# Editing a nanobody against a DUF86 domain-containing protein

The target sequence, from a DUF86 domain-containing protein: MSREYNLYLRDILEAIGRINRYTRGMNYEEFLANDLVQGGVIRNLMVIGEAVKLIPEPLKCEHADISWRKIAGMRDILIHAYFGIHNEII

The starting binder, a nanobody (VHH): QVQLVESGGGSVQAGGSLRLSCAASGTNFIILVAGWFRQAPGKEREGVAALTSNGGSTYYADSVKGRFTVSLDNAKNTVYLQMNSLKPEDTALYYCAALLRERVAPGTYTYNPYWGQGTQVTVSA

Modelled complex:
């Protein structure tokens, strides 16, 4: 298997880890009140969505336990919001 | 189960205004990202406007900048699209979409996309 695809899988796992670390122990009110944590979660979900786009279909079939269609829907929503932010800041 | 319910569509003459609403029903979630898409007959679906829950970002398609405003009321879990200076080109089926952070168990969260059924906006010359 290509080492390049392993790098994308690592990016996904690291982004998941960051989301879990940022939100550890937070209830709804704490999460809603913390715009920095919300931004960090959103950014890492975008990383996941972009990395998943680069994973070839045969590798996705090997991981049928992952809801790839849900991730694609998530990415579609995030790209419109993130693209606007990214364009204005950069 | 979470559902997105749009309202506020209808017919208006060019130059008029409409306000679309999208209410997310249910409990145990926070809207992270929400926005609006539209599709006119014979055209591809396009993103119109979106925002993040933390207030740090908004996005508008170039064709609607300065005319449309997206907003989120977190207390009501409702996303709005204020559409001013409407043009016939804005005629389309408008869909609400949202990415939610849902609590499935204590300390356990999932992130799910949702789409509404769409509401028709018709702008006559």
């Amino acid at each position: 298997m290509s080492r390049e695809y392993n790098l994308y899988l690592r990016d996904i796992l690291e982004a998941i880890g960051r989301i879990n670390r940022y939100t550890r122990g937070m209830n709804y009110e704490e999460f809603l009140a913390n715009d920095l944590v919300q931004g960090g979660v959103i950014r890492n979900l975008m990383v996941i969505g972009e990395a998943v786009k680069l994973i070839p279909e045969p590798l996705k079939c090997e991981h049928a336990d992952i809801s790839w269609r849900k991730i694609a829907g998530m990415r579609d929503i995030l790209i419109h919001a993130y693209f606007g932010i990214h364009n204005e800041i950069i | 189960q979470v559902q997105l319910v749009e309202s506020g569509g209808g017919s208006v003459q060019a130059g008029g205004s409409l306000r679309l609403s999208c209410a997310a029903s249910g409990t145990n979630f926070i809207i992270l990202v929400a926005g609006w898409f539209r599709q006119a007959p014979g055209k591809e679906r396009e993103g119109v406007a979106a925002l993040t829950s933390n207030g740090g970002s908004t996005y508008y398609a170039d064709s609607v900048k300065g005319r449309f405003t997206v907003s989120l009321d977190n207390a009501k879990n409702t996303v709005y699209l204020q559409m001013n200076s409407l043009k016939p080109e804005d005629t389309a089926l408008y869909y609400c979409a949202a990415l939610l952070r849902e609590r499935v168990a204590p300390g356990t969260y999932t992130y799910n996309p949702y789409w509404g059924q769409g509401t028709q906006v018709t702008v006559s010359a």

The site was largely helical. The binder's CDR1 lay against target Tyr28, Phe31 and Leu32, its CDR2 reached from target Gln38 to His80 and Gly84, and its CDR3 covered hydrophobic residues including target Ile19, Leu45 and Met74. Numbering is sequential along each chain and follows no antibody scheme.

All structures and binding effects described here were inferred by computation, and none was observed experimentally. Each round edited the template, meaning the best binder so far.

## Round 1: Gly56Arg, Arg101Tyr and Pro113Ala

In CDR2, Gly56 had no steady partner. In CDR3, Arg101 rested on target Thr23 and Phe31, and Pro113 on target Lys70 and Gly73. Benchmarked against the template, the variant ranked lower for predicted binding. It could not be placed reliably on the target, so contacts offered no explanation. The edits were dropped.

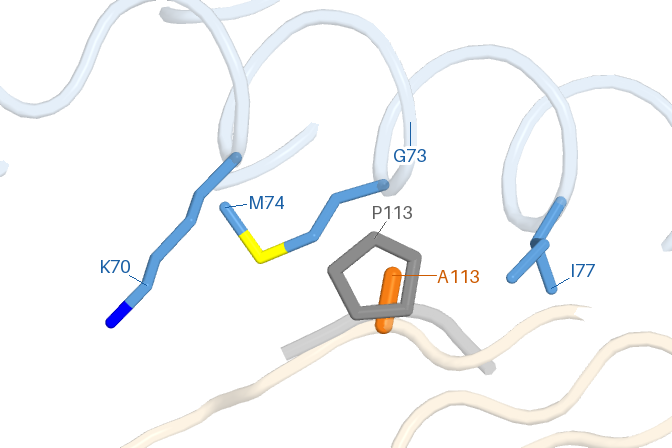
Pro113Ala near target Lys70, Gly73, Met74 and Ile77, with the old side chain gray, the new one orange and target residues blue. Throughout, dashed lines are the polar contacts of just the one model drawn; the text goes by what most predictions agree on, which may be fewer bonds.

## Round 2: Tyr59Ser

Tyr59, in CDR2, lay against target His80 and Gly84. With serine there, the binder was expected to bind much as before. Ser59 retained only the Gly84 contact, suggesting that the ring's contact with His80 contributed little. The template kept its tyrosine.

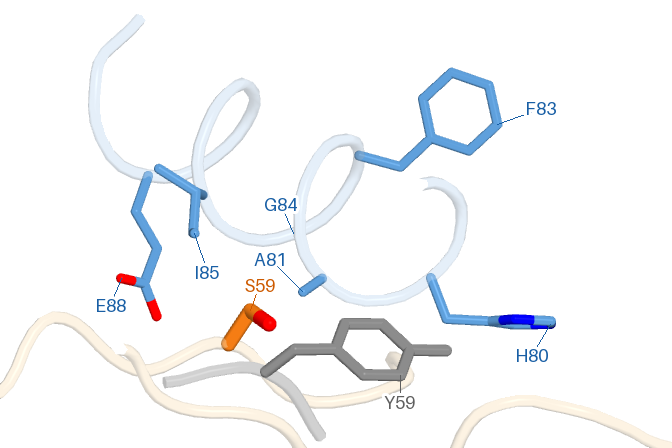
Tyr59Ser beside target His80, Gly84 and Ile85.

## Round 3: Ile30Arg, Tyr59Asp and Leu99Phe

Ile30, in CDR1, nestled among target Tyr28, Phe31 and Leu32. Tyr59 met target His80 and Gly84, and CDR3's Leu99 met target Met74 and Leu78. The predicted consequence was much weaker binding, and the set was discarded. No dependable complex emerged. Arginine may have suited the hydrophobic patch poorly, or phenylalanine may have crowded its neighbours, but neither was tested alone.

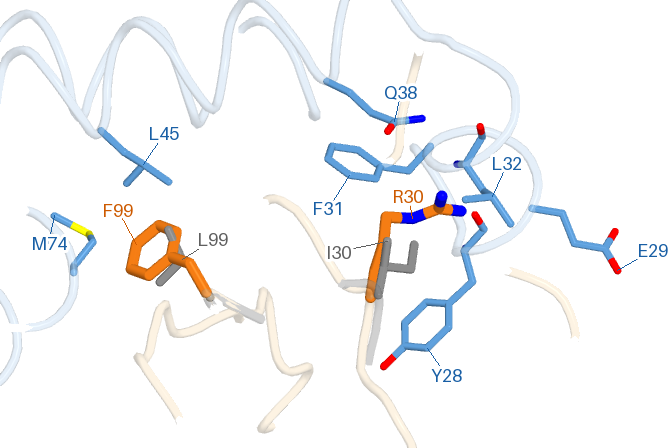
Leu99Phe and Ile30Arg, laid onto the template's pose, near target Tyr28, Phe31, Leu32 and Met74.

## Round 4: Phe29Tyr, Tyr59Pro and Pro113Val

CDR1's Phe29 only grazed target Tyr28, while Tyr59 and Pro113 still lay at target His80 and Gly84, and Lys70 and Gly73, respectively. This variant ranked below the template for modelled binding and was set aside. Its position on the target was uncertain. Proline lacks a backbone NH and might have distorted the strand at 59, though the cause remained unresolved.

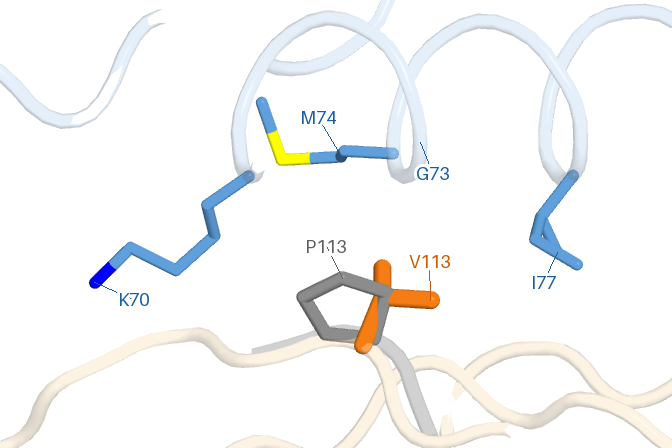
Pro113Val near target Lys70, Gly73, Met74 and Ile77.

## Round 5: Ala50Val, Arg101Met and Pro113Phe

Ala50, in CDR2, touched target His80 and Ala81. Arg101 lay on target Thr23 and Phe31, and Pro113 on target Lys70 and Gly73. With these edits, the binder was predicted to bind far more avidly, and it became the template.

Val50 additionally reached target Ile77. Met101 added target Tyr28, through both packing and a backbone hydrogen bond, and Phe113 spread over target Gly73, Met74 and Ile77. Glycine leaves a hollow on a helix surface that a flat ring can fill. Better hydrophobic coverage probably helped, although the credit belonged to the set.

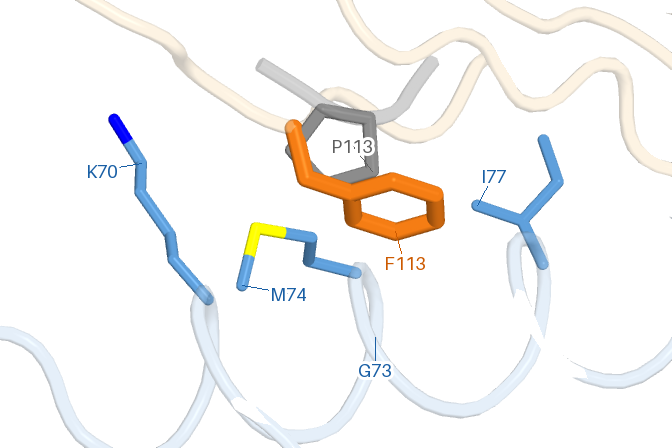
Pro113Phe beside target Lys70, Gly73, Met74 and Ile77.

## Round 6: Gly35Asp, Gly56Lys and Tyr114Asp

Binder Gly35, Gly56 and Tyr114 had only marginal contact with target Ile77, Glu88 and Lys70, respectively. The computed effect was a large loss of binding, and the template stood. The variant had no trustworthy placement. One possible cause was Asp35, which put a charge near hydrophobic Ile77, where shedding its water would be costly.

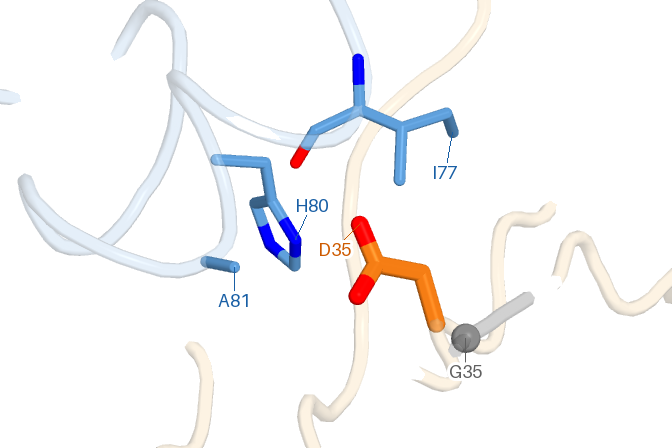
Gly35Asp near target Ile77, His80 and Ala81.

## Round 7: Phe113Trp

The binder's Phe113 covered target Gly73, Met74 and Ile77. Against the template, the tryptophan variant ranked lower for predicted binding. Trp113 touched target Lys70, Gly73 and Met74 but missed Ile77, which binder Val50 also lost. The larger ring apparently fitted the hollow less well, so phenylalanine stayed.

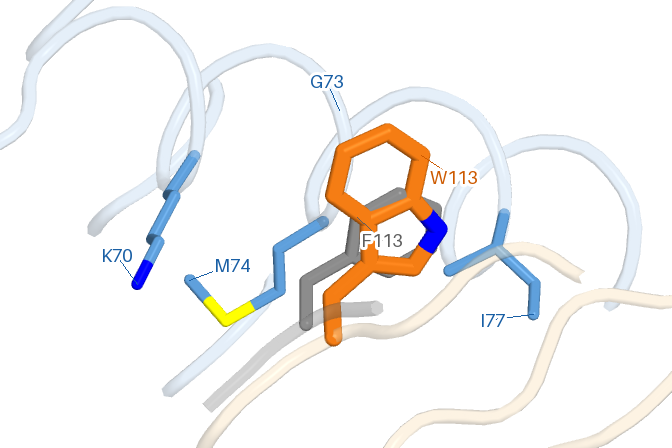
Phe113Trp against target Lys70, Gly73, Met74 and Ile77.

## Round 8: Thr58Ala, Gly107Ser and Tyr109His

CDR2's Thr58 brushed target Gly84 and Glu88. In CDR3, Gly107 formed a backbone-to-backbone hydrogen bond with target Gly25, while Tyr109 lay on target Thr23 and Tyr28 and hydrogen-bonded to the Met26 backbone. So edited, the binder was expected to bind far less avidly, and it was rejected.

Ala58 and Ser107 had no steady partners, and His109 kept only Tyr28. Binder Ser57 also lost its hydrogen bonds to the target backbone. Histidine was probably too short to replace the tyrosine hydroxyl, and serine may have disfavoured a turn that glycine allowed.

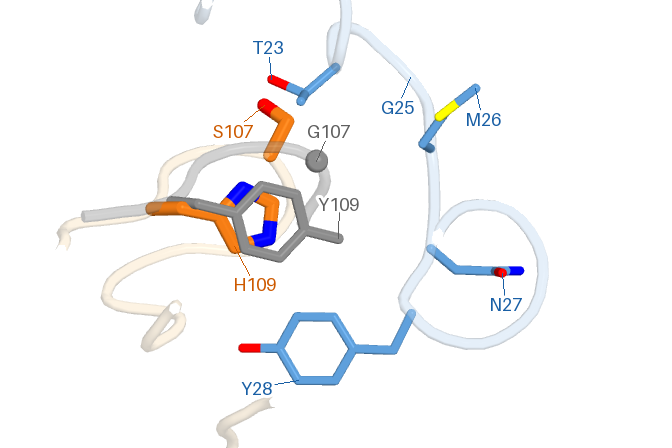
Tyr109His and Gly107Ser near target Thr23, Gly25, Met26 and Tyr28.

## Round 9: Asn112Glu

CDR3's Asn112 had initially hydrogen-bonded to target Lys70 but had no steady contact in this template. With glutamate, predicted binding improved. Glu112 formed a salt bridge with Lys70, and its extra length and opposite charge plausibly explained the gain. The edit was carried forward, although binder Ser53 lost a hydrogen bond to target Gln38.

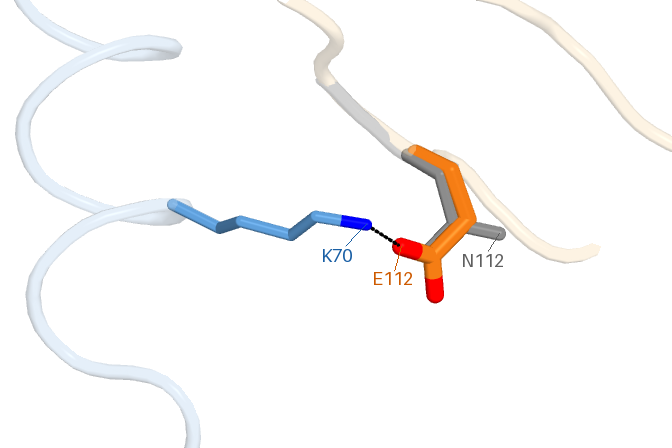
Asn112Glu beside target Lys70.

## Round 10: Ser57Phe

Ser57, in CDR2, touched target Ile85 and hydrogen-bonded to the backbone of Ala81 and Ile85. Benchmarked against the template, the variant ranked far lower for computed binding. Phe57 rested on target Gly84 and Ile85 but had no hydroxyl to offer. Nonpolar contact apparently could not replace hydrogen bonding at this helix end, and serine was retained.

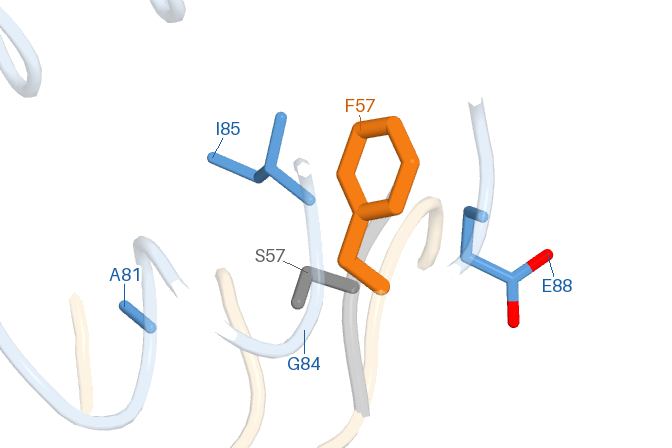
Ser57Phe near target Ala81, Gly84 and Ile85.

## Round 11: Phe29Glu, Gly35Val and Ser53Met

The backbone of binder Phe29 now hydrogen-bonded to target Tyr28. Gly35 skimmed target Ile77, and CDR2's Ser53 had no steady partner. With this set, the binder was predicted to hold the target much more weakly, and the template remained. No credible complex was obtained. Both replacements of Gly35 had accompanied large losses, perhaps for lack of room, but always alongside other edits.

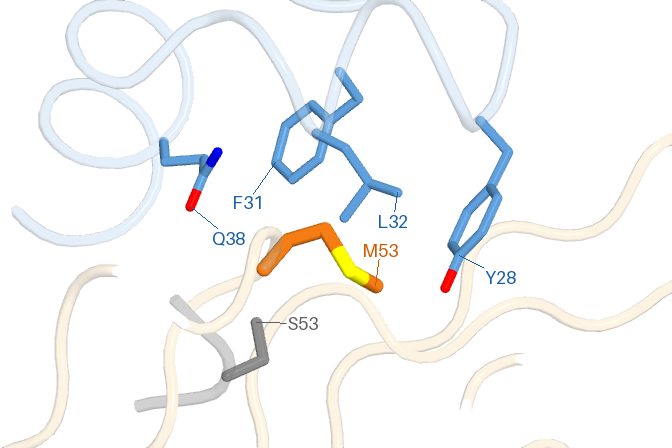
Ser53Met near target Tyr28, Phe31, Leu32 and Gln38.

## Round 12: Thr52Leu, Ser57Phe and Phe113Tyr

CDR2's Thr52 grazed target Ala81, Ser57 bonded to the backbone of target Ala81 and Ile85, and Phe113 covered target Gly73, Met74 and Ile77. The modelled result was a steep fall in binding, so none of the edits was kept.

Leu52 reached target Ile42, Phe57 again lacked the hydrogen bonds, and Tyr113 added target Lys70. Binder Phe37 and Val50 both lost target Ile77. Since Ser57Phe alone had caused a large predicted loss, the other edits could not be judged.

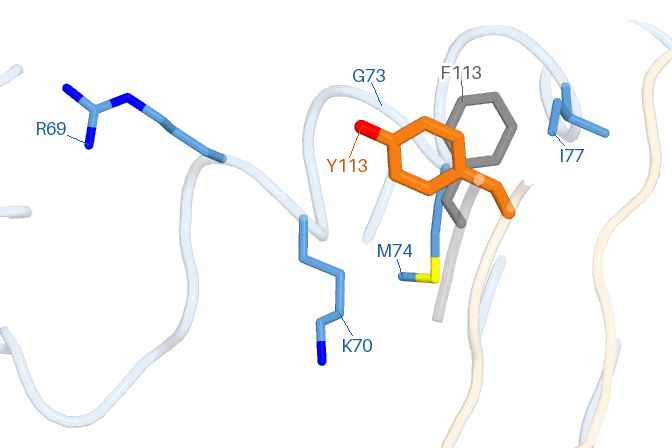
Phe113Tyr beside target Lys70, Gly73, Met74 and Ile77.

## Round 13: Thr52Ser, Asn54Leu and Tyr59Asn

All these edits lay in CDR2. Thr52 lightly touched target Ala81, Asn54 skirted target Asp35 and Gln38, and Tyr59 lay on target His80 and Gly84. The variant ranked above the template for predicted binding and replaced it.

Ser52 hydrogen-bonded to target Tyr82, and Leu54 settled against target Gln38 and Ile42. Asn59 hydrogen-bonded to the backbone of target His80 and Ala81 while touching Gly84 and Ile85. Framework residues Glu46 and Gly47 gained hydrogen bonds to target Asn87, although Glu112 lost its salt bridge. Helix ends expose backbone carbonyls, which likely suited the small polar donor at 59, but no edit was isolated.

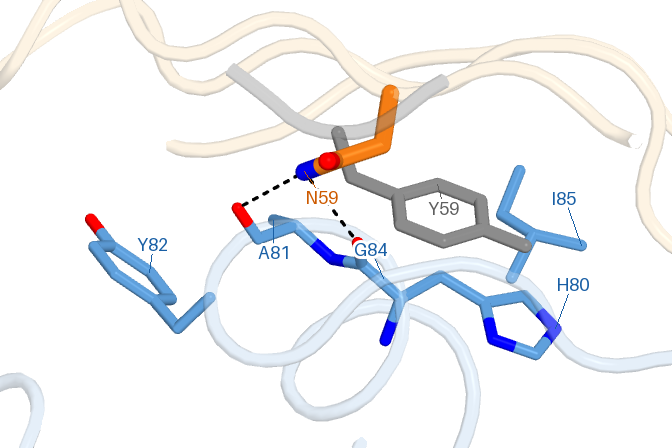
Tyr59Asn beside target His80, Ala81, Gly84 and Ile85.

## Round 14: Val50Ala

Binder Val50 now touched target Ile77, His80, Ala81 and Ile85. With alanine restored, the binder was expected to bind about as before. Ala50 kept only His80 and Ala81, so valine's extra reach seemed dispensable here. This hinted that Met101, Phe113 or both had mattered more in round 5. Valine stayed in the template.

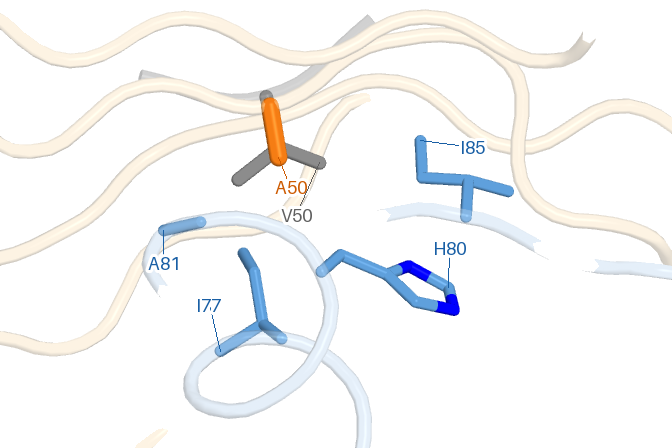
Val50Ala near target Ile77, His80, Ala81 and Ile85.

## Round 15: Leu54Ile, Leu99Asp and Phe113Gly

Binder Leu54 met target Gln38 and Ile42, Leu99 met target Met74 and Leu78, and Phe113 spanned target Lys70, Gly73, Met74 and Ile77. Predicted binding worsened greatly, and the variant, which could not be reliably positioned, was discarded. Adding a charge beside Met74 while removing the neighbouring ring seemed a likelier cause than the conservative change at 54.

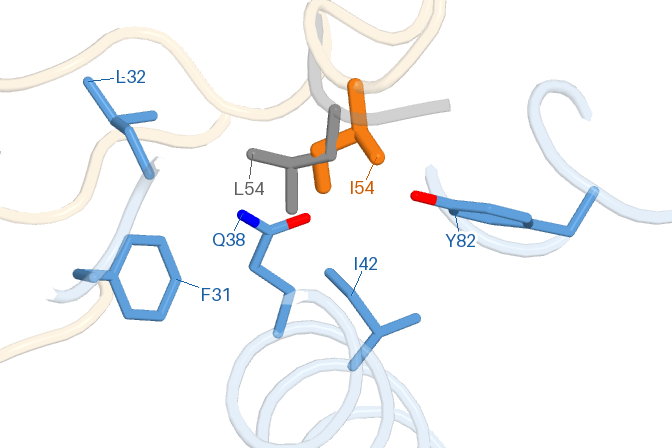
Leu54Ile, laid onto the template's pose, near target Gln38, Ile42 and Tyr82.

## Round 16: Ile30Val, Arg103Asn and Tyr109Ser

Binder Ile30 touched target Tyr28, Phe31 and Leu32. CDR3's Arg103 leaned on target Tyr28 and bonded to it through its own backbone, while Tyr109 engaged target Thr23, Met26 and Tyr28. Compared with the template, the variant ranked far lower for modelled binding and was dropped.

Val30 and Asn103 kept only packing against Tyr28, and Ser109 had no steady contact. The shorter side chains probably left this patch poorly covered. As in round 8, losing Tyr109 coincided with a large drop.

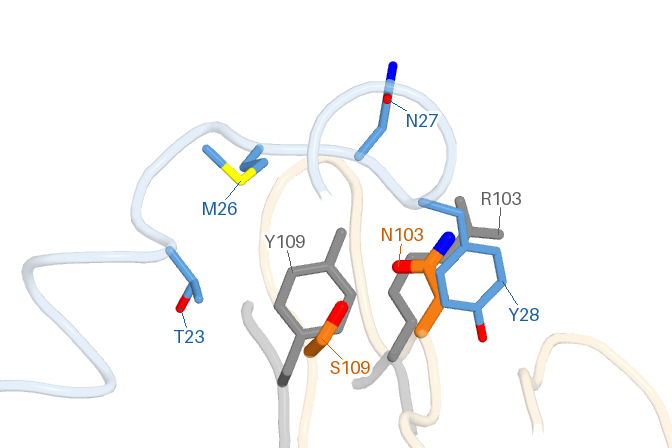
Tyr109Ser and Arg103Asn near target Thr23, Met26 and Tyr28.

## Round 17: Leu54Val, Arg103Gly and Tyr111Phe

Binder Leu54 lay on target Gln38 and Ile42, Arg103 on target Tyr28, and CDR3's Tyr111 among target Ile19, Val41 and Leu45. With these edits, the binder was predicted to bind about as avidly as before, and the template was unchanged.

Val54 and Phe111 preserved their predecessors' contacts, and Val54 added a backbone hydrogen bond to target Tyr82. Gly103 retained the backbone bond to Tyr28. Unless effects cancelled, neither the arginine side chain nor the Tyr111 hydroxyl was essential.

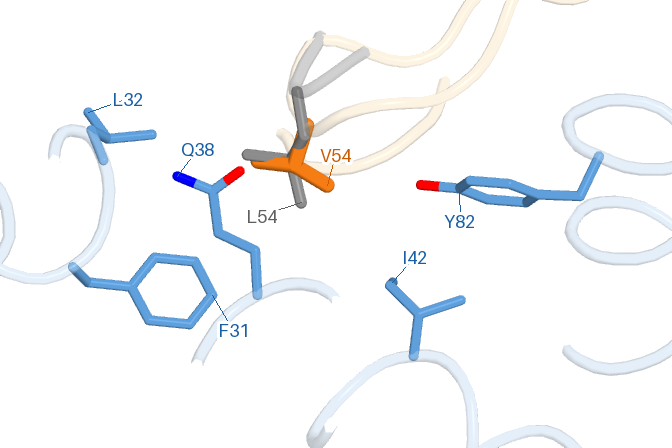
Leu54Val near target Gln38, Ile42 and Tyr82.

## Round 18: Phe29Trp, Val33Asp and Val50Met

Binder Phe29 grazed target Tyr28, CDR1's Val33 rested on target Ile77 and Ala81, and Val50 touched those residues along with His80 and Ile85. The computed outcome was far poorer binding, and the edits were rejected. No convincing complex was found. Burying Asp33 against nonpolar residues was a plausible cause, as was crowding by the larger replacements.

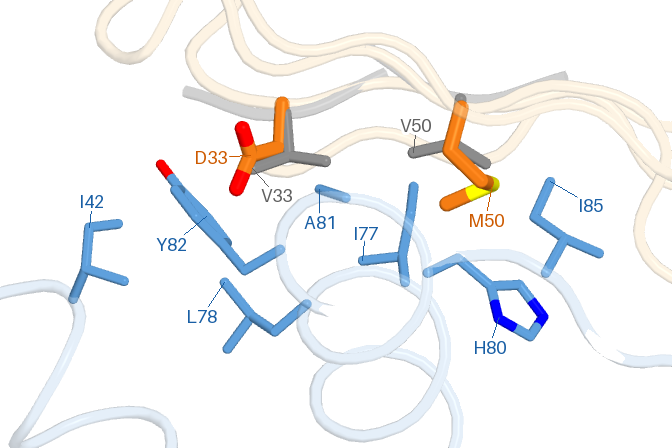
Val50Met and Val33Asp, laid onto the template's pose, near target Ile77, His80, Ala81 and Ile85.

## The final design

The best design came from round 13 and carried Ala50Val, Thr52Ser, Asn54Leu, Tyr59Asn, Arg101Met, Asn112Glu and Pro113Phe. It ranked far above the start for predicted binding, with a confidently modelled interface, although framework Arg45 sat near the like-charged target Arg69.

Its sequence: QVQLVESGGGSVQAGGSLRLSCAASGTNFIILVAGWFRQAPGKEREGVAVLSSLGGSTNYADSVKGRFTVSLDNAKNTVYLQMNSLKPEDTALYYCAALLMERVAPGTYTYEFYWGQGTQVTVSA

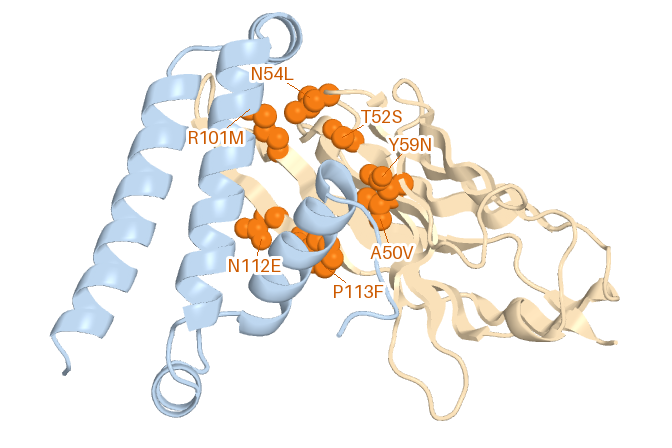
The final complex, with the target pale blue, the binder pale orange and side chains that differ from the start as orange spheres.

## What this target wants from a binder

The predictions favor hydrophobic coverage of the helices: binder Phe113 over target Gly73, Met74 and Ile77, Leu99 against Met74 and Leu78, Val33 against Ile77 and Ala81, and an aromatic ring at 111 among Ile19, Val41 and Leu45. Around target Tyr28 and Phe31, they favor binder Ile30 and Met101, with Gly107 and Tyr109 bonding to the adjacent target loop. Most of these preferences rest on grouped edits.

Near target His80 to Ile85, the predictions favor small hydrogen-bonding side chains, most clearly binder Ser57 and more tentatively Ser52 and Asn59. Glutamate at 112 was favored near target Lys70, though its salt bridge did not persist. Position 50 accepted alanine or valine, 54 leucine or valine, and 103 even glycine.

The clearest things to avoid, by prediction, are phenylalanine at 57 and tryptophan at 113. Grouped edits also argued against charges at binder positions 30, 33 and 99, replacing Gly35, and shortening Tyr109.